# Recognition of a helical face of PatD by a nanobody

A threonine sits midway along a helical face of PatD, the heterocyst frequency control protein of Cyanobacteriota. It offers a hydroxyl for hydrogen bonding and a methyl group for packing, and all three complementarity-determining regions (CDRs) of the starting nanobody meet around it.

Target sequence: MILSEDRRQCYQELQRALEQLQRTAAQDNLDRAALAIEYTKVQQFFGNQIMKAESDELDASETPPEQSYLTEIHKQLRLLGTDVTFLQASRQPATAEARQTATIARLNTLIGYCGALLQKNSGSSGPAQIQN

Starting nanobody: EVQLVESGGGLVQTGDSLRLSCAASGSIFSRGVFAWFRQAPGKQRELVARVINEDLPSYADFAKVRFTISRDTAKQTVYLQMSSLRPEDTAVYYCAVFGADGDYWGQGTQVTVSS

The two are predicted to dock like this:
């Protein structure tokens, strides 16, 4: 899978933003306002800079392997929005703690998808880590 | 299919230690966020501890000093080491794993701490 340099930089920025969002989501005293602001920035960046679904710019740099990661990232970002909305409204500590943990786990997956895209683009036989 | 099996609960005395185990099946172990929750009679379920990524633990305030969460990747097992147990620790303890496609819960293991 080969990404253009522009696409590579976009996924790097997305990954950094997701990592920041995860740090916010993992706080013992969750700052719900910061969580919502940071999520909104991630969603806007993704839509404007990565998806380009409403743009006339048809970029052939999107390959079939990138497209399947992009589909999963899009799905998980929508579900992440549902998590953020739930956490904004939650009043029950028990359910909020479980949803917060689920949010952290979804962010792990999203960060991993970005990492997989960036690792494959960086290299021929770079250090591949195999987990059985 | 993900299955979680807790073990190690039981009746102990105040001051005792107890190690809970949670065996996980399936591929979720390496990517999931593992957590222990507990529910005492008449109370809401509450977080005890979770492993956020790889080996980074996070604890509820009541657990920070006396409890330790850990993972053994080779055995696909998550542990909760509890020390200096008190009667207020009496609860059903649940292992859970959270992933992008949902959460999975064990059936729970009873811990009872007598004075």
């Amino acid at each position: 899978m080969i990404l253009s340099e522009d696409r590579r930089q976009c996924y790097q920025e997305l990954q950094r933003a997701l990592e920041q969002l995860q740090r916010t989501a993992a706080q013992d005293n969750l700052d719900r306002a910061a969580l919502a602001i940071e999520y909104t920035k991630v969603q806007q960046f993704f839509g404007n800079q990565i998806m380009k679904a409403e743009s006339d710019e048809l970029d052939a740099s999107e390959t079939p392997p990138e497209q399947s990661y992009l589909t999963e990232i899009h799905k998980q970002l929508r579900l992440l929005g549902t998590d953020v909305t739930f956490l904004q409204a939650s009043r029950q500590p028990a359910t909020a703690e479980a949803r917060q943990t689920a949010t952290i786990a979804r962010l792990n997956t999203l960060i991993g998808y970005c990492g997989a895209l960036l690792q494959k683009n960086s290299g021929s036989s770079g250090p591949a880590q195999i987990q059985n | 299919e993900v299955q979680l099996v807790e073990s190690g609960g039981g009746l102990v005395q105040t001051g005792d230690s107890l190690r809970l185990s949670c065996a996980a099946s399936g591929s979720i172990f390496s990517r999931g966020v593992f957590a222990w929750f507990r529910q005492a009679p008449g109370k809401q379920r509450e977080l005890v501890a979770r492993v956020i990524n790889e080996d980074l633990p996070s604890y509820a305030d009541f657990a920070k000093v006396r409890f330790t969460i850990s993972r053994d990747t080779a055995k696909q097992t998550v542990y909760l080491q509890m020390s200096s147990l008190r009667p207020e620790d009496t609860a059903v303890y649940y292992c859970a794993v959270f992933g992008a496609d949902g959460d999975y819960w064990g059936q729970g293991t009873q811990v009872t701490v007598s004075s």

All structures and binding outcomes here come from computational prediction, not measurement. Numbering is sequential along each chain and follows no antibody scheme. Residues belong to the nanobody unless marked as the target's.

Initially, V33, R50 and F98 surround that threonine, target T101. Framework residues F37 and L47 meet target A98 and E97, respectively, while K64 forms a salt bridge with target D28. Each round modifies the best design so far, called the reference, and is judged against it.

## Round 1: L56->Q + G99->T

L56 in CDR2 has no steady target contact, and G99 in CDR3 grazes target A105. The variant is expected to be a much weaker binder. It adopts a different pose, with Q56 brushing target D6 and T99 brushing target E13 and F45. These marginal contacts probably replace the original interface poorly.

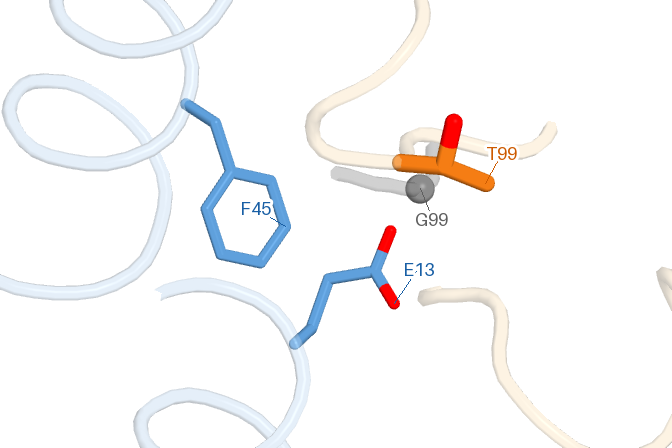
G99->T near target E13 and F45, with the old binder laid onto the new pose (old side chain gray, new orange, target blue). In every panel, a dashed line is a polar contact in that particular model; the text counts only contacts that most of the models share.

## Round 2: N53->T + G99->T

N53 in CDR2 lightly touches target N108, as G99 does target A105. The calculation disfavors the pair. T53 has no steady contact and T99 still only grazes the alanine. Losing the asparagine's amide may matter, but neither substitution is isolated.

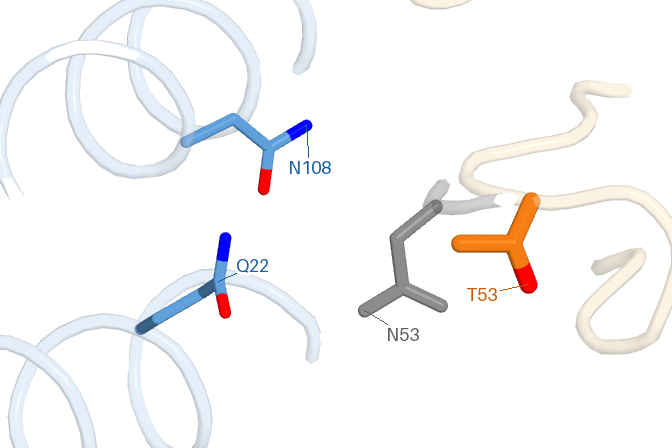
N53->T beside target Q22 and N108.

## Round 3: R50->N + I52->V + F98->W + A100->L

In CDR2, R50 hydrogen-bonds to target T101 and I52 rests against target I104. In CDR3, F98 covers target A98, T101 and A102, and A100 meets target T109. The set is predicted to be very harmful, and no reliable pose emerges. Shortening side chains in one loop while enlarging them in another plausibly spoils the fit around the helix.

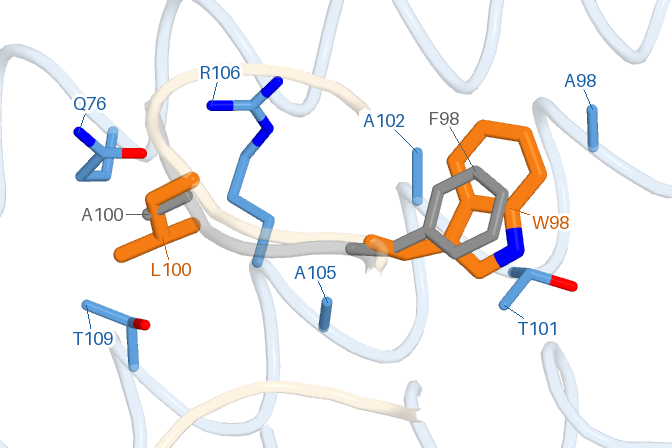
F98->W + A100->L laid onto the earlier pose, near target A98, T101, A102 and T109.

## Round 4: E54->P + G99->T

E54 in CDR2 lacks a steady partner, while G99 skims target A105. This variant is far inferior by the score and cannot be placed with confidence. The original contacts do not explain this, although proline may restrict the CDR2 backbone unfavorably.

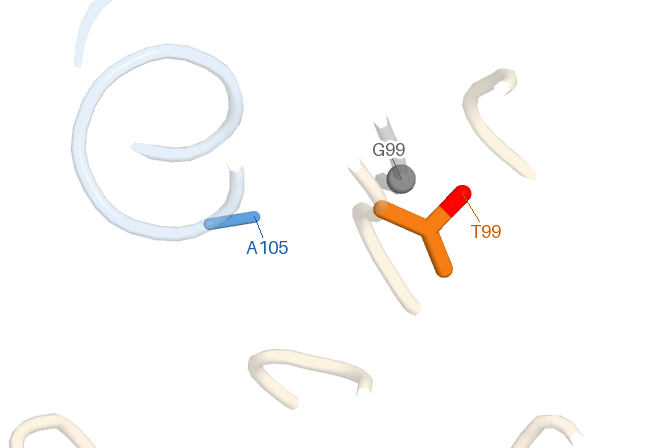
G99->T beside target A105.

## Round 5: R31->N + D103->S

R31 in CDR1 just reaches target N108, and D103 in CDR3 has no lasting contact. The pair is predicted to boost binding, and the variant becomes the reference.

N31 now packs against target N108 and makes a backbone hydrogen bond with it, while A100 gains packing against target R106. S103 remains unengaged. A compact amide probably fits here better than a long arginine, though removing the charge at position 103 could also contribute.

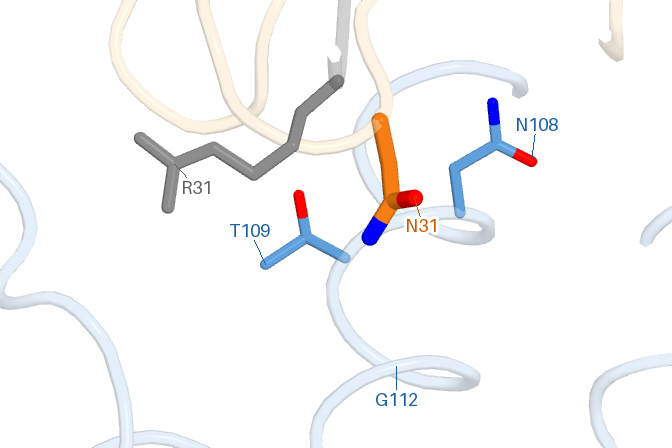
R31->N with target N108, T109 and G112.

## Round 6: I52->N + N53->W + Y59->R + F98->Y

I52 packs against target I104 and has a backbone hydrogen bond with target N108. N53 grazes target Q22 and N108, Y59 in CDR2 grazes target D28, and F98 lies over target T101 and nearby alanines. The calculation strongly disfavors the combination and finds no dependable pose. Added polarity at two hydrophobic contacts is one likely cost.

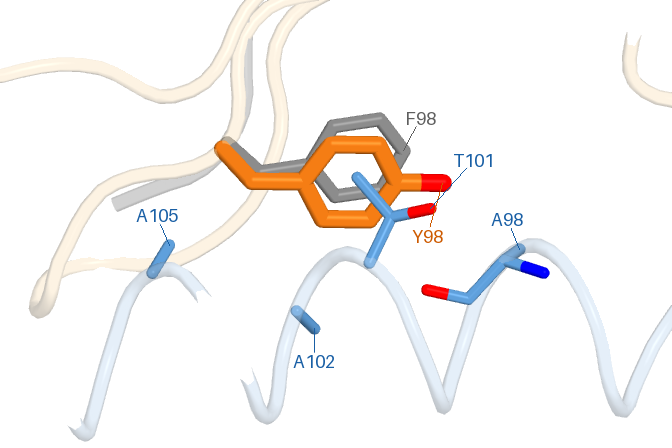
F98->Y laid onto the earlier pose, with target A98, T101, A102 and A105.

## Round 7: N31->L + D101->S

N31 engages target N108. In this reference, D101 of CDR3 forms a salt bridge with target K75 and a hydrogen bond with target Q76. Binding is predicted to diminish sharply, and the pose becomes uncertain. Serine cannot preserve the charge pair, and leucine may suit the polar surroundings of position 31 poorly.

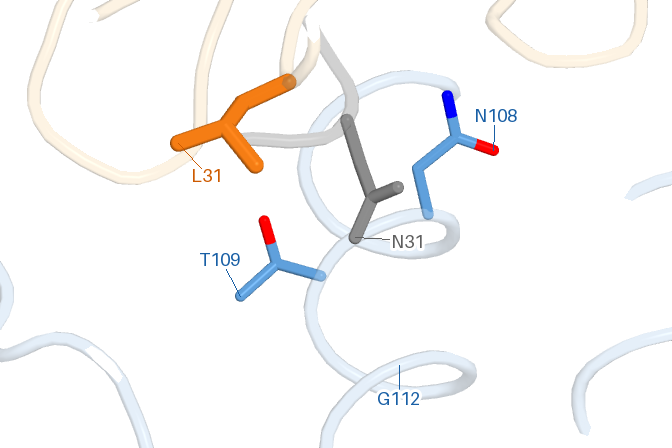
N31->L laid onto the earlier pose, with target N108, T109 and G112.

## Round 8: V33->D + Y59->N

V33 in CDR1 nestles among target T101, I104 and A105, whereas Y59 only brushes target D28. A much weaker binder is expected, with no convincing pose. The likelier cause is D33, since burying a carboxylate on a largely nonpolar patch strips it of water without supplying a countercharge.

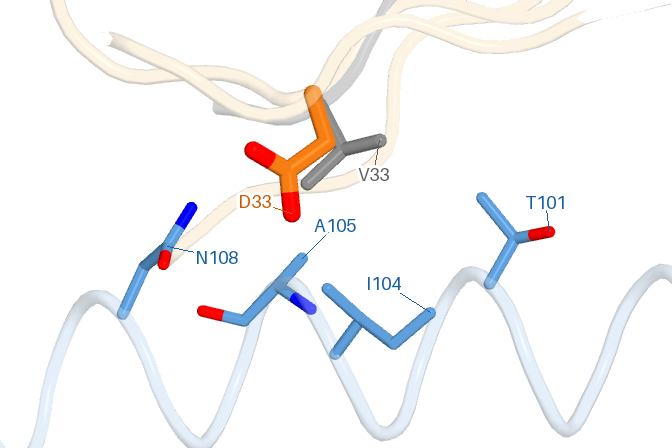
V33->D laid onto the earlier pose, with target T101, I104, A105 and N108.

## Round 9: F29->S + G32->D + F34->M + G99->T

In CDR1, F29 and F34 make no steady target contact and G32 grazes target N108. G99 skims target A105. The calculation favors this set, and all four substitutions enter the reference.

S29, D32 and M34 have no steady target partners, and T99 remains marginal, so their contacts do not explain the gain. A change in loop shape or support is possible. G99->T also appears in three disfavored variants, which shows how little a combined result says about one substitution.

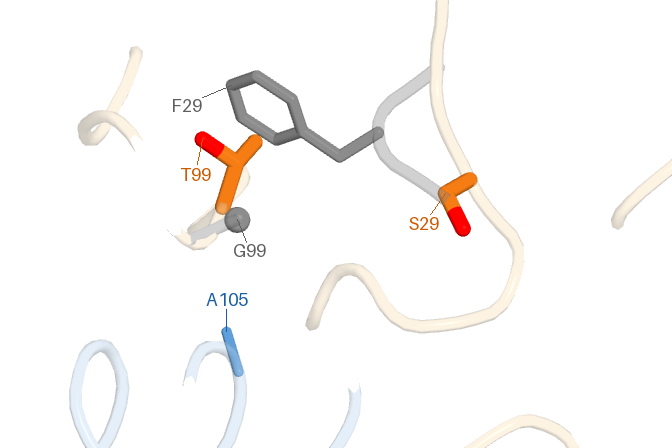
G99->T + F29->S, with target A105.

## Round 10: L56->Q + G102->P

Neither L56 nor the CDR3 residue G102 steadily touches the target. The variant is inferior by the score. The new residues are equally unengaged, but D101 loses its salt bridge with target K75. Replacing a flexible glycine with proline may pull the neighboring aspartate out of position.

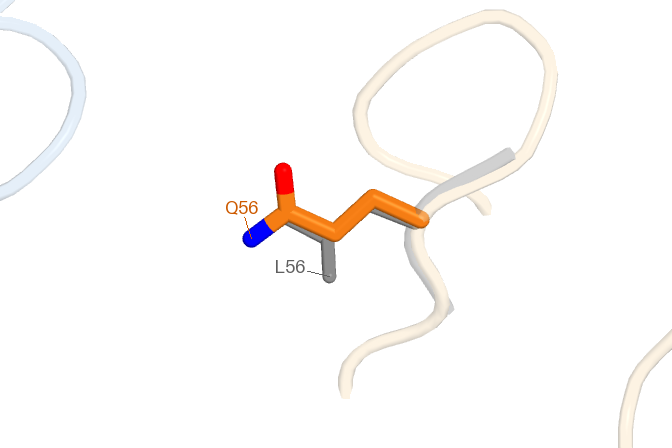
L56->Q, with no target residue close enough to draw.

## Round 11: N31->H + R50->H + N53->Q + D101->W

N31 now contacts target N108 and T109, and R50 lies across target Q100, T101 and I104. N53 grazes target Q22 and N108, while D101 pairs with target K75. These substitutions are predicted to be very harmful, leaving no trustworthy pose. Histidine lacks arginine's reach and tryptophan lacks aspartate's charge, so separate anchors may fail together.

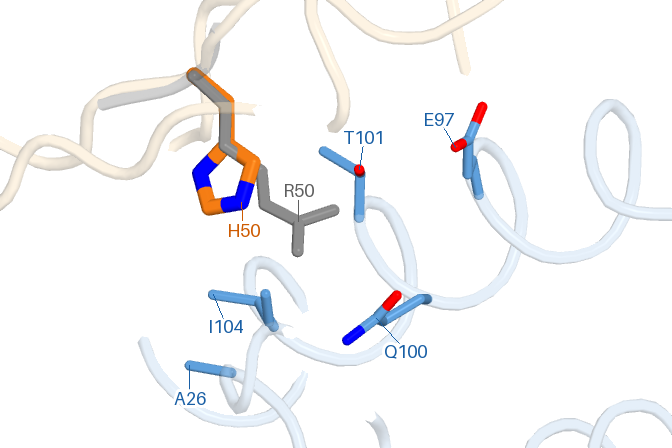
R50->H laid onto the earlier pose, near target Q100, T101 and I104.

## Round 12: R50->L + I52->V + N53->D + Y59->I

R50 hydrogen-bonds to target T101 and shares target I104 with I52. N53 lightly touches target Q22 and N108, and Y59 target D28. This remodeled CDR2 is strongly disfavored by the calculation, and its placement is unresolved. Leucine's side chain cannot donate a hydrogen bond, and the shorter valine may loosen the packing.

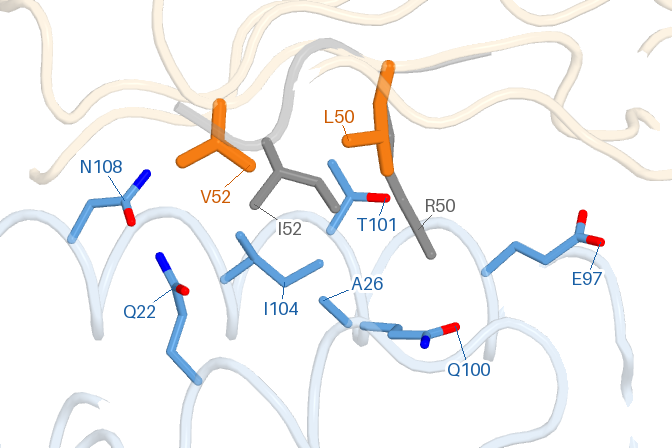
R50->L + I52->V laid onto the earlier pose, near target Q100, T101, I104 and N108.

## Round 13: N31->L + N53->T + L56->Q + P57->T

N31 sits against target N108 and T109, and N53 brushes target Q22 and N108. L56 and P57 in CDR2 have no steady partners. The variant is expected to be a far weaker binder and yields no reliable pose. Leucine at position 31 is again a suspect, though losing the proline could also relax CDR2.

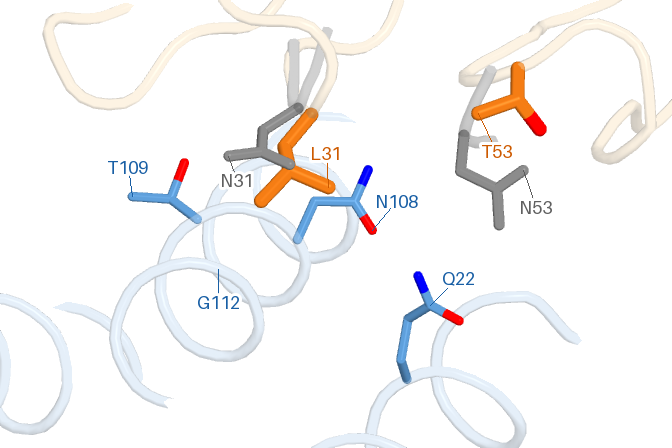
N31->L + N53->T laid onto the earlier pose, near target Q22, N108 and T109.

## Round 14: R50->Y + Y59->K

R50 spans target Q100, T101 and I104, while Y59 just reaches target D28. The pair is predicted to diminish binding greatly, and the complex is too uncertain for contacts to be assigned. A rigid ring probably cannot reproduce arginine's flexible stem and polar tip, and any attraction between K59 and target D28 appears insufficient to compensate.

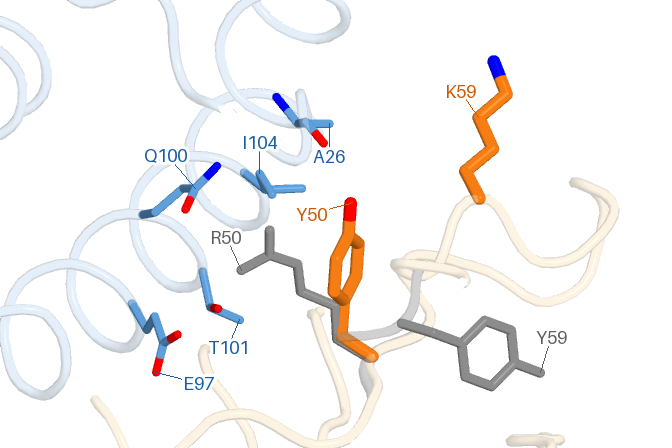
R50->Y + Y59->K laid onto the earlier pose, near target A26, Q100, T101 and I104.

## Round 15: N31->S + F98->Y + T99->S + D101->E

N31 contacts target N108 and T109, and F98 covers target A98, T101 and A102. T99 grazes target A105, and D101 pairs with target K75. By the score, the variant is far inferior.

S31 keeps its contacts with target N108 but loses target T109, Y98 loses target A98, and S99 stays marginal. E101 trades the salt bridge for a hydrogen bond to target Q76. Elsewhere, S58 gains a hydrogen bond to target D28, and F37 loses its packing against target E97. Though each substitution is conservative, the losses seem to add up.

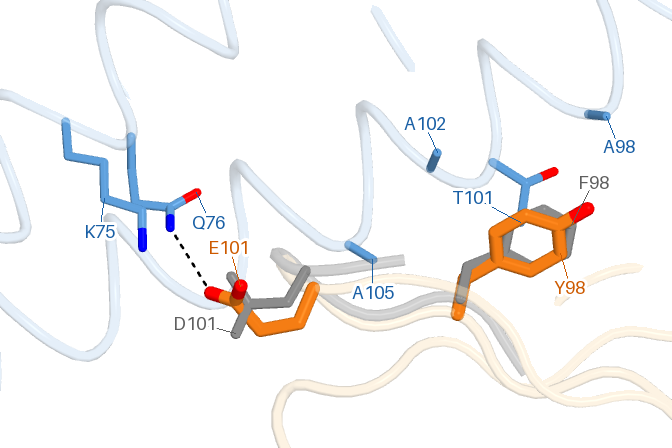
F98->Y + D101->E near target K75, Q76, A98, T101 and A102.

## Round 16: N31->L + V33->Y + R50->T + Y59->K

N31 meets target N108 and T109, V33 and R50 both press against target T101 and I104, and Y59 skims target D28. The calculation heavily disfavors the set and gives no credible pose. Tyrosine may crowd the space that valine fills, while threonine is probably too short to replace arginine.

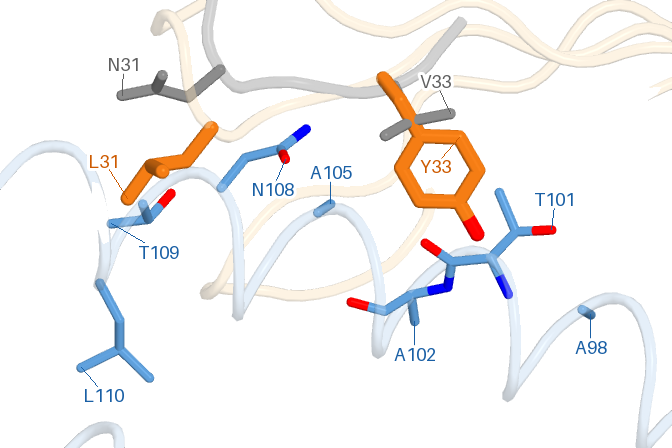
V33->Y + N31->L laid onto the earlier pose, near target T101, A105, N108 and T109.

## What PatD asks of a binder

The best design combines R31->N + D103->S from round 5 with F29->S + G32->D + F34->M + G99->T from round 9. It is expected to be a much stronger binder than the starting nanobody, and its interface is modelled with confidence.

Final nanobody: EVQLVESGGGLVQTGDSLRLSCAASGSISSNDVMAWFRQAPGKQRELVARVINEDLPSYADFAKVRFTISRDTAKQTVYLQMSSLRPEDTAVYYCAVFTADGSYWGQGTQVTVSS

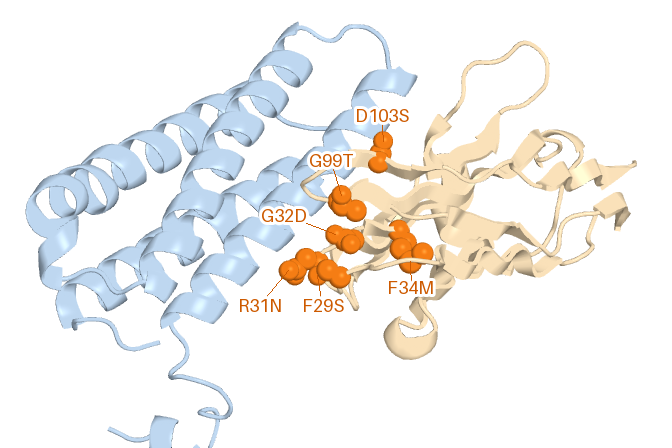
The final complex, with the target pale blue, the binder pale orange and side chains that differ from the start as orange spheres.

The predictions favor a closely fitted nonpolar center, with V33, I52 and F98 covering target A98, T101, A102, I104 and A105. Beside them, position 50 appears to need arginine's length and hydrogen-bonding tip. Position 31 is best served by a compact polar side chain, asparagine, against target N108 and T109. The small A100 packs against target T109 and makes a backbone hydrogen bond with target R106, while framework F37 and L47 extend the packing around target E97.

Salt bridges flank this center, joining D101 to target K75 and K64 to target D28, although D61 leaves a like charge close to that target aspartate.

The predictions disfavor combinations that resize the central side chains or make them more polar, replace R50 or D101, put leucine at position 31, or introduce proline at 54 or 102. Because every round changes several residues, these preferences are inferences. Both favored sets leave the center intact and alter residues that previously had little or no contact with the target.